The target was a PRD domain-containing protein from Paenibacillus.

Target sequence: MFNLNEVMEEIPQKTEASAEKLEIVQTLLTDLRLMSEDISLSIPHTKAVIIGIHLLAFLRRVDLDEYLPEIEPEMFEELSTESIELSKRLFSSYQFPPTRKLDDAEVFFLAVHFEAAKSN

Starting nanobody binder, numbered sequentially along the chain: QVQLQESGGGLVQAGGSLRLSCAASGSIFSLNTEGWYRQAPGKQRELVAAIFLGVLIFYANSVKGRFTISRDNAANTVYLQMNSLKPEDTAVYYCNVLRPAYDRPAGDYWGQGTQVTVSS

The two are predicted to dock like this:
């Protein structure tokens, strides 16, 4: 399982981020540690850094009212139910602006990171 | 920015094989989704195969068992090995790279396409 302090030190070395967004990501990764422990998923340091960078990109997409490309529904068949549910659960802990709703592409791409953690 | 260059298309008899290549510049493949799409005349572009974040592989049902997607990280190149080709596989094949964790906007990059023609 990743160390939150070490991950949060590395993320700004890899990408630009405001202090505000880093604080949101720290909260999300704190939640992710607890949620992944509940399902016995061990997320290593390198994958946690990548997930944090992805969450920053998500927050920037929210700010800019941008969306990832639509995904084909069949793509979800390649993911475990566990990874999909973890993705949905993490996003449910994030306070979306009133004008933005969670779309399937965001659920899918975050779930791929969780699926990858199961294999390593 | 990612620049994509496809190669390996051409004319082949039914039952034959082709290997498509997609050379990428400036990419970090471990954080990308790489895919092959195809578009036949008068049809919508469809996903053929994809590698998600270097770990999960998807194939359209129409190509399962016949096509193999792979990548060479050292060469920054994604391949599509196409075996047991059928006239129905005739299309322009496009390489696609998505970088959801790094790029603004969304980081959806496309090659110019390469023609594959399968004669009966």
């Amino acid at each position: 399982m990743f160390n939150l302090n070490e991950v949060m030190e590395e993320i700004p070395q890899k990408t630009e981020a405001s202090a505000e967004k880093l604080e949101i990501v720290q909260t999300l990764l704190t939640d992710l540690r607890l949620m992944s422990e509940d399902i016995s998923l061990s997320i290593p340091h390198t994958k946690a850094v990548i997930i944090g960078i992805h969450l920053l990109a998500f927050l920037r997409r929210v700010d800019l009212d941008e969306y990832l490309p639509e995904i084909e529904p069949e793509m979800f068949e390649e993911l475990s139910t566990e990874s999909i549910e973890l993705s949905k659960r993490l996003f449910s802990s994030y306070q979306f602006p009133p004008t933005r709703k969670l779309d399937d592409a965001e659920v899918f791409f975050l779930a791929v990171h969780f699926e990858a953690a199961k294999s390593n | 920015q990612v620049q994509l260059q496809e190669s390996g298309g051409g004319l082949v008899q039914a039952g034959g094989s082709l290997r498509l290549s997609c050379a990428a510049s400036g990419s970090i493949f471990s954080l990308n989704t790489e895919g092959w799409y195809r578009q036949a005349p008068g049809k919508q572009r469809e996903l053929v195969a994809a590698i998600f974040l270097g770990v999960l592989i998807f194939y359209a049902n129409s190509v399962k068992g016949r096509f193999t997607i792979s990548r060479d990280n050292a060469a920054n190149t994604v391949y599509l090995q196409m075996n047991s080709l059928k006239p129905e596989d005739t299309a322009v094949y496009y390489c696609n790279v998505l970088r959801p964790a790094y790029d603004r906007p969304a980081g959806d990059y496309w090659g110019q396409g390469t023609q594959v023609t399968v004669s009966s």

All structures and outcomes described here were computed, and none was confirmed by experiment.

The first variant, V55E/P100I, produced a large predicted gain and became the parent sequence. In CDR2, Glu55 preserved the contact of Val55 with target Ala116 and added a salt bridge to target Lys47. In CDR3, Ile100 retained target Leu68 but gave up the proline's contacts with His54 and Phe109 and its backbone hydrogen bond to Arg61. Binder Leu53 and Phe58 newly reached target Phe109 and Met75, respectively, while binder Leu31 left target Ile50. The charge pair plausibly helped, although neither replacement was tested alone.

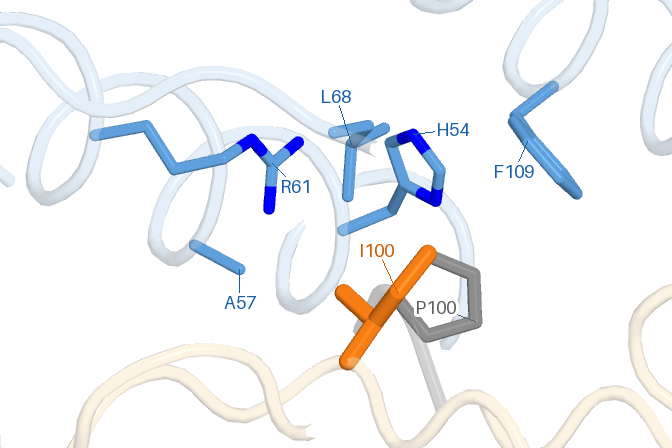
P100I near target His54, Arg61, Leu68 and Phe109, with the old side chain gray, the new one orange and target residues blue. The close-ups each come from a single predicted structure, whose polar contacts are dashed; the description keeps to bonds found in a majority of the models.

With F52V/Y102V, predicted affinity decreased sharply, and the parent sequence was kept. Phe52 in CDR2 had rested against the target's hydrophobic Met75, Phe108, Phe109 and Val112, and Tyr102 in CDR3 against its Thr15, Glu16, Leu56 and Ala57. Both rings were removed at once, but the variant could not be placed reliably, so the structural cause remained unclear.

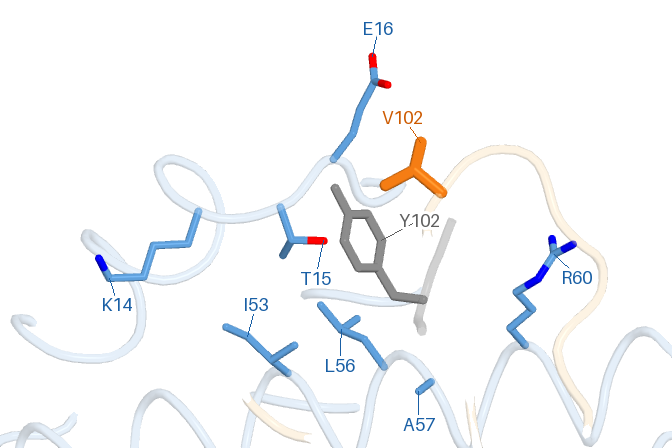
Y102V overlaid on the earlier pose, near target Thr15, Glu16, Leu56 and Ala57.

Y102V/D103H was also predicted to be highly damaging. Besides shrinking Tyr102, it removed the negative charge of binder Asp103, which had only grazed target Arg60. An attraction between these opposite charges may have mattered, but the modelled position was too uncertain to show this.

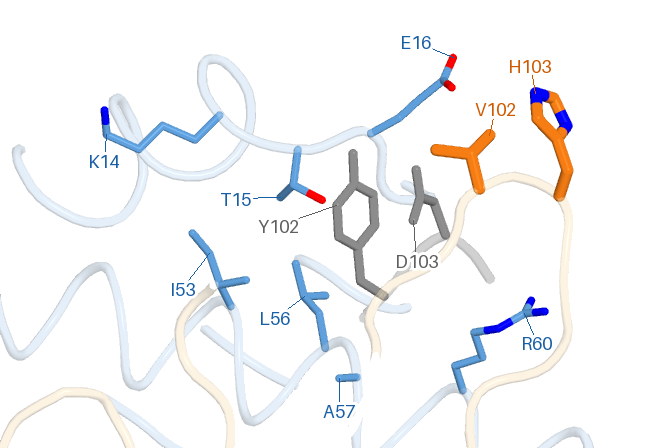
Y102V/D103H overlaid on the earlier pose, near target Glu16, Leu56, Ala57 and Arg60.

Computed binding went down steeply for E55Y/Y102H. Tyrosine at binder position 55 could not supply the charge that had paired with target Lys47, and histidine offered a smaller, more polar ring to target Leu56 and Ala57. Either could have contributed, and no dependable complex emerged.

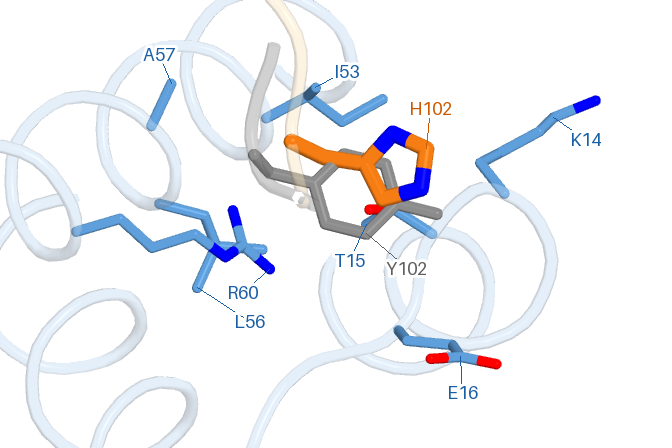
Y102H near target Thr15, Glu16, Leu56 and Ala57.

The modelled interface deteriorated greatly with I100V/Y102N, and the binder adopted a different pose. Val100 merely brushed target Lys14 and Thr15, whereas Ile100 had lain against target Leu68. Asn102 exchanged the tyrosine's packing for a hydrogen bond between its backbone and that of target Lys14, which apparently did not compensate for the lost arrangement.

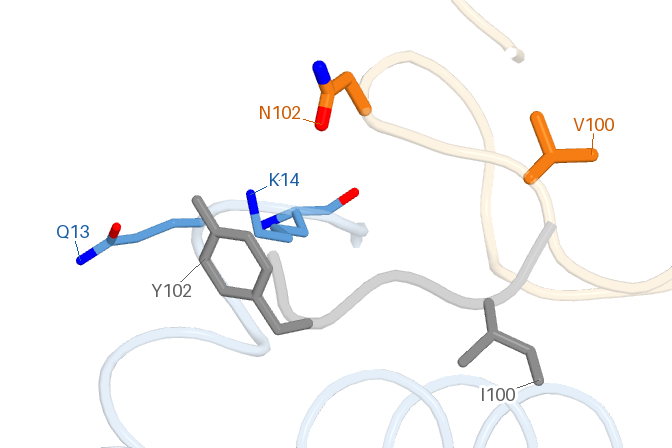
I100V/Y102N near target Gln13 and Lys14, with the old binder overlaid on the new pose.

F52Y/L53T brought a large predicted loss and left the binder's placement unresolved. Binder Phe52 and Leu53 had shared target Phe109 and Val112, with Leu53 also reaching His113. Each replacement introduced a hydroxyl group, which is costly to bury without a hydrogen-bonding partner and may have suited this largely nonpolar surface poorly.

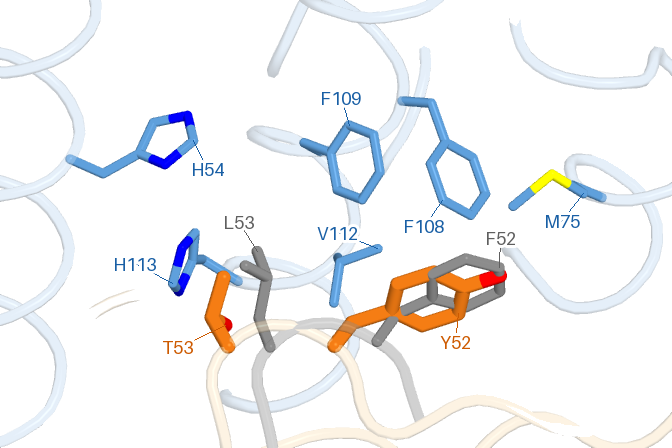
F52Y/L53T near target Met75, Phe108, Phe109, Val112 and His113.

For L98V/R104H, both in CDR3, predicted affinity decreased. Leu98 had spanned target Pro69 and Phe109, but the shorter valine reached only Pro69. Arg104 had made a backbone hydrogen bond to target Arg60, whereas His104 had no lasting contact. Binder Thr33 and Ile100 gained contact with target Phe109, seemingly without making up the difference.

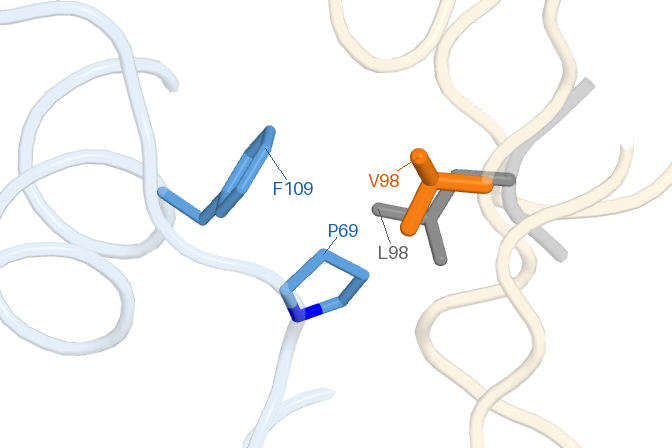
L98V near target Pro69 and Phe109.

L56Y/L98P was predicted to be severely damaging. Leu56 in CDR2 had fitted against target Leu79 and Val112, where tyrosine may have been too bulky. Proline at binder position 98 constrained the backbone and offered less reach toward target Pro69 and Phe109. Without a trustworthy pose, these explanations remained tentative.

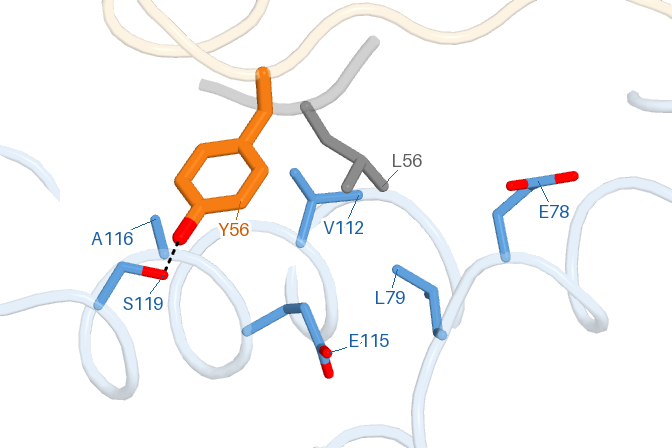
L56Y near target Glu78, Leu79, Val112 and Glu115.

A large predicted loss also followed E34M/Y102T. Glu34 in CDR1 had no persistent target contact, while Thr102 put a small polar group in place of the ring that had met target Leu56 and Ala57. The binder could not be positioned with confidence, and an indirect effect of Met34 could not be excluded.

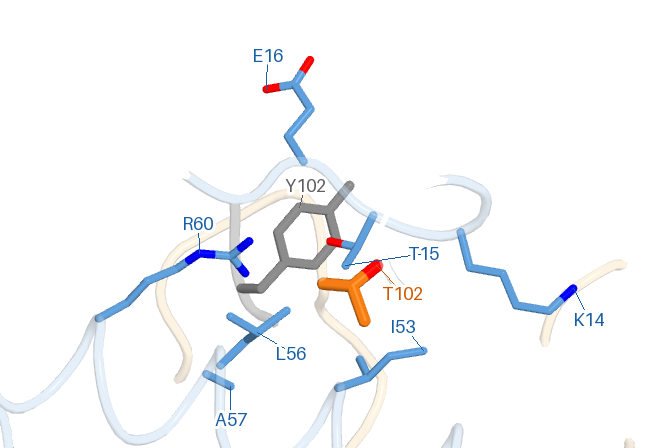
Y102T near target Thr15, Glu16, Leu56 and Ala57.

Computed binding went down with F29L/I100T, and the pose shifted. Neither residue at CDR1 position 29 engaged the target steadily. Thr100 met target His54 instead of Leu68, perhaps reflecting its greater polarity. Binder Leu53 lost target Phe109 and Val112, and binder Glu55 lost Ala116, although binder Leu56 gained Glu115 and Ala116. The disturbance thus extended well beyond the replaced residues.

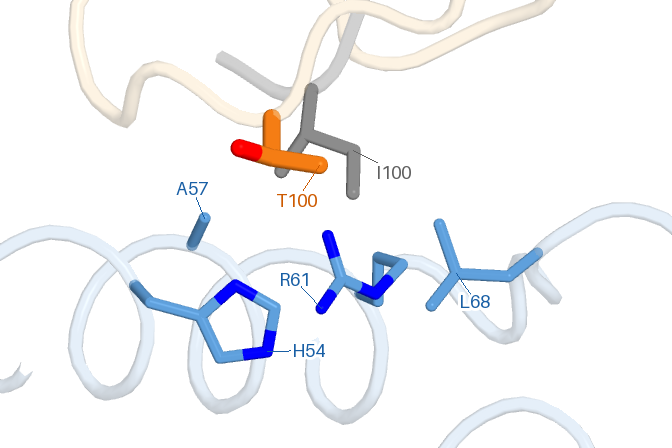
I100T near target His54, Ala57, Arg61 and Leu68.

With I100L/D103L, the modelled interface deteriorated drastically, and no reliable arrangement was found. Leucine preserved the hydrophobicity of binder Ile100 but presented different branching to target Leu68. At binder position 103 it removed the acidic group near target Arg60. The slight earlier contact there did little to explain so large an effect.

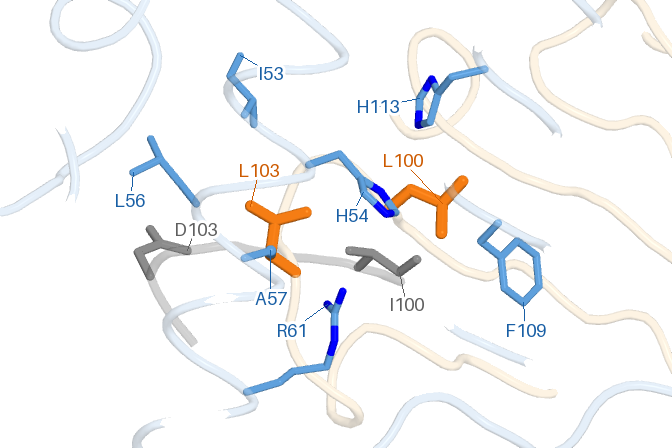
I100L/D103L near target His54, Ala57, Arg61 and Phe109.

Predicted affinity decreased markedly for L56F/D103S, again with an uncertain pose. A rigid ring replaced the binder leucine beside target Leu79 and Val112, and the aspartate near target Arg60 became neutral. Both kinds of change had appeared in earlier losses, so neither could be singled out.

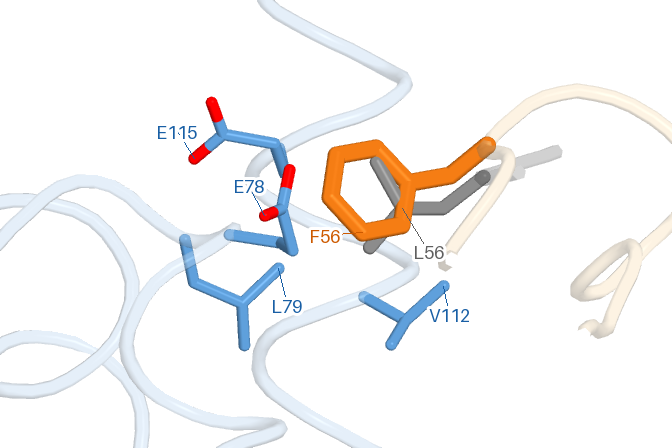
L56F near target Glu78, Leu79, Val112 and Glu115.

L53A/L56V was predicted to be very damaging and gave no convincing complex. The two CDR2 leucines had together covered target Leu79, Phe109, Val112 and His113. Their replacements were nonpolar but shorter, suggesting that hydrophobicity without sufficient reach was inadequate here.

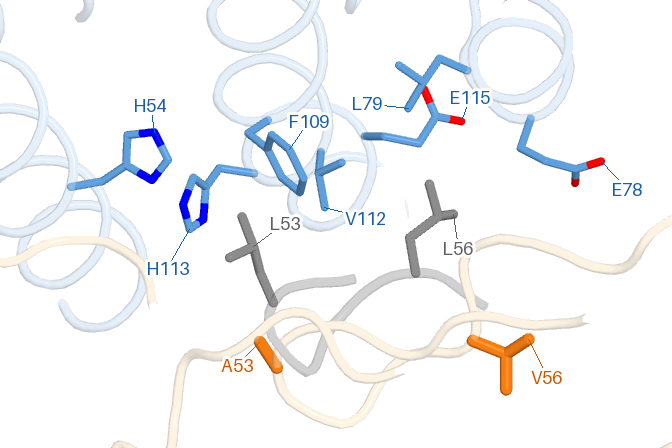
L53A/L56V overlaid on the earlier pose, near target Leu79, Phe109, Val112 and His113.

S30A/L53G likewise caused a large predicted loss. Ala30 in CDR1 skimmed target Ile50, where serine had made no stable contact. Gly53 kept only a faint contact with target Val112, losing Phe109 and His113. Binder Leu56 exchanged target Leu79 for Glu115, binder Phe58 lost Met75, and binder Ile100 gained His54. Removal of the leucine side chain offered the likelier explanation.

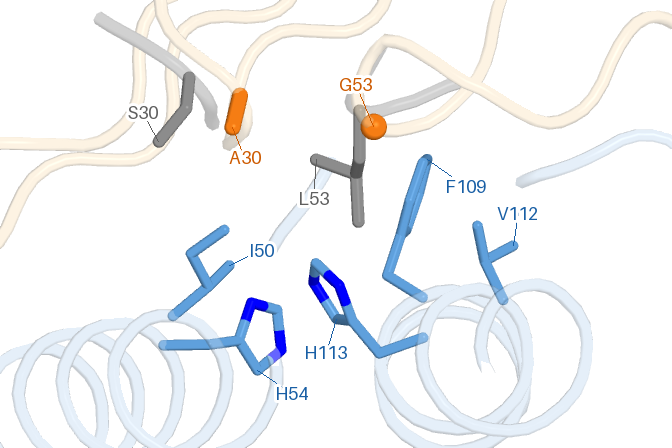
S30A/L53G near target Ile50, Phe109, Val112 and His113.

Computed binding went down heavily with D103N/P105I, whose placement was doubtful. Both original CDR3 residues had lain marginally against target Arg60, and Pro105 also against Glu66. Such light contacts did not account for the result, although the lost charge or the loss of proline's rigidity might have altered the loop.

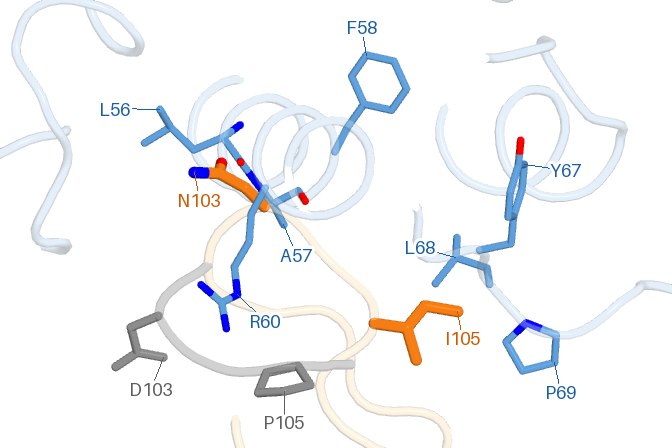
D103N/P105I overlaid on the earlier pose, near target Arg60, Tyr67 and Leu68.

F52V/D108Q was predicted to be strongly advantageous and became the new parent sequence. Val52 relinquished target Met75 but retained Phe108, Phe109 and Val112, so this patch did not require an aromatic partner. Gln108 in CDR3 kept the aspartate's contact with target Pro69 while shedding its charge, which may have eased the approach to a surface bearing several glutamates. Framework Leu47 gained target Glu72, binder Glu55 gained Val112, and binder Leu56 lost Leu79. Since F52V had earlier accompanied a large loss, its effect could not be judged apart from its partner replacement.

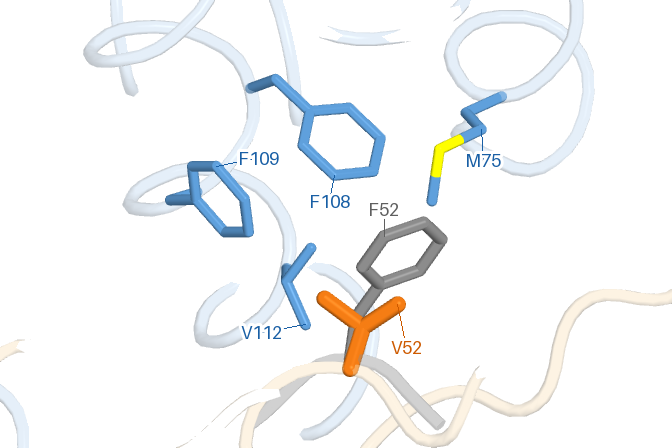
F52V near target Met75, Phe108, Phe109 and Val112.

Predicted affinity increased with F58Y/Y102V, and both replacements were carried forward. Tyr58 in CDR2 retained target Met75 and Glu78 but no longer contacted Glu74. In this parent sequence, Tyr102 had lain against target Glu16, Ala17, Leu56, Ala57 and Arg60. Val102 instead met target Ile53, Leu56 and Ala57, a nonpolar helical patch chemically suited to valine, and binder Pro105 settled against target Glu66. Y102V had twice featured in large losses, once alongside F52V, so the presence of Gln108 or Tyr58 apparently changed what the interface could accommodate.

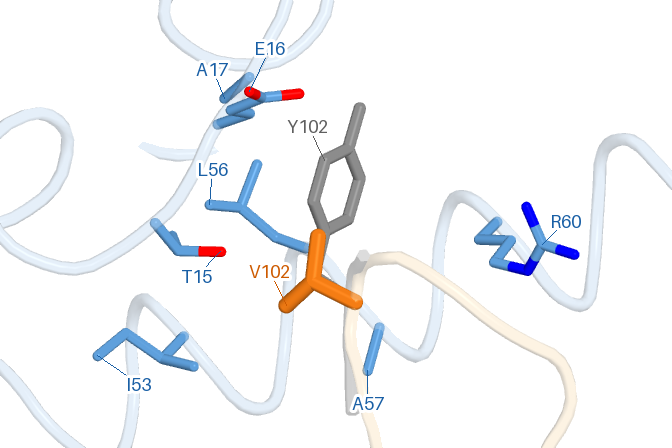
Y102V near target Glu16, Ile53, Leu56, Ala57 and Arg60.

This variant, F52V/E55/F58Y/P100I/Y102V/D108Q with Glu55 derived from V55E, was the best overall, with a confidently modelled interface and a large predicted gain over the starting binder.

Final sequence: QVQLQESGGGLVQAGGSLRLSCAASGSIFSLNTEGWYRQAPGKQRELVAAIVLGELIYYANSVKGRFTISRDNAANTVYLQMNSLKPEDTAVYYCNVLRIAVDRPAGQYWGQGTQVTVSS

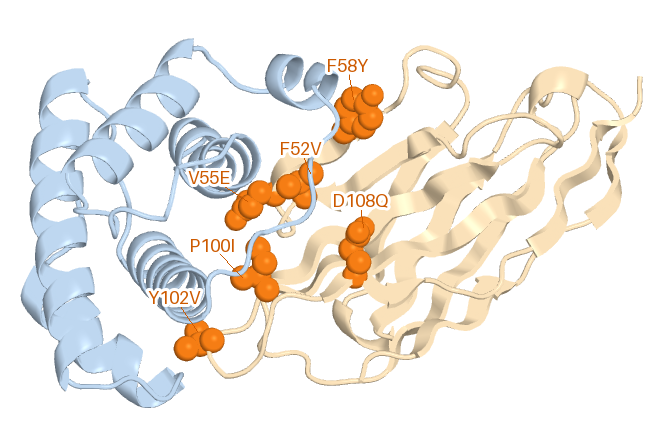
The final complex, with the target pale blue, the binder pale orange and side chains differing from the start as orange spheres.

Taken together, the predictions favored aliphatic side chains over the target's hydrophobic surface. Binder Val52, Leu53 and Leu56 covered target Leu79, Phe108, Phe109 and Val112, while binder Leu47 and Tyr58 met Met75 and nearby glutamates. In CDR3, Leu98 spanned target Pro69 and Phe109, Ile100 contacted Leu68, and Val102 fitted against Ile53, Leu56 and Ala57. The favored polar features were an acidic residue at binder position 55 opposite target Lys47, a neutral glutamine at 108 beside target Pro69, and the backbone hydrogen bond from binder Arg104 to target Arg60.

The predictions argued against shortening binder Leu53 or Leu98, placing aromatic or smaller residues at 56, exchanging Ile100 for valine, leucine or threonine, putting histidine, asparagine or threonine at 102, and replacing Asp103. Because every replacement was made in a pair, these preferences remained provisional. Valines at 52 and 102 in particular were favored together only in the sequence that also carried Tyr58 and Gln108.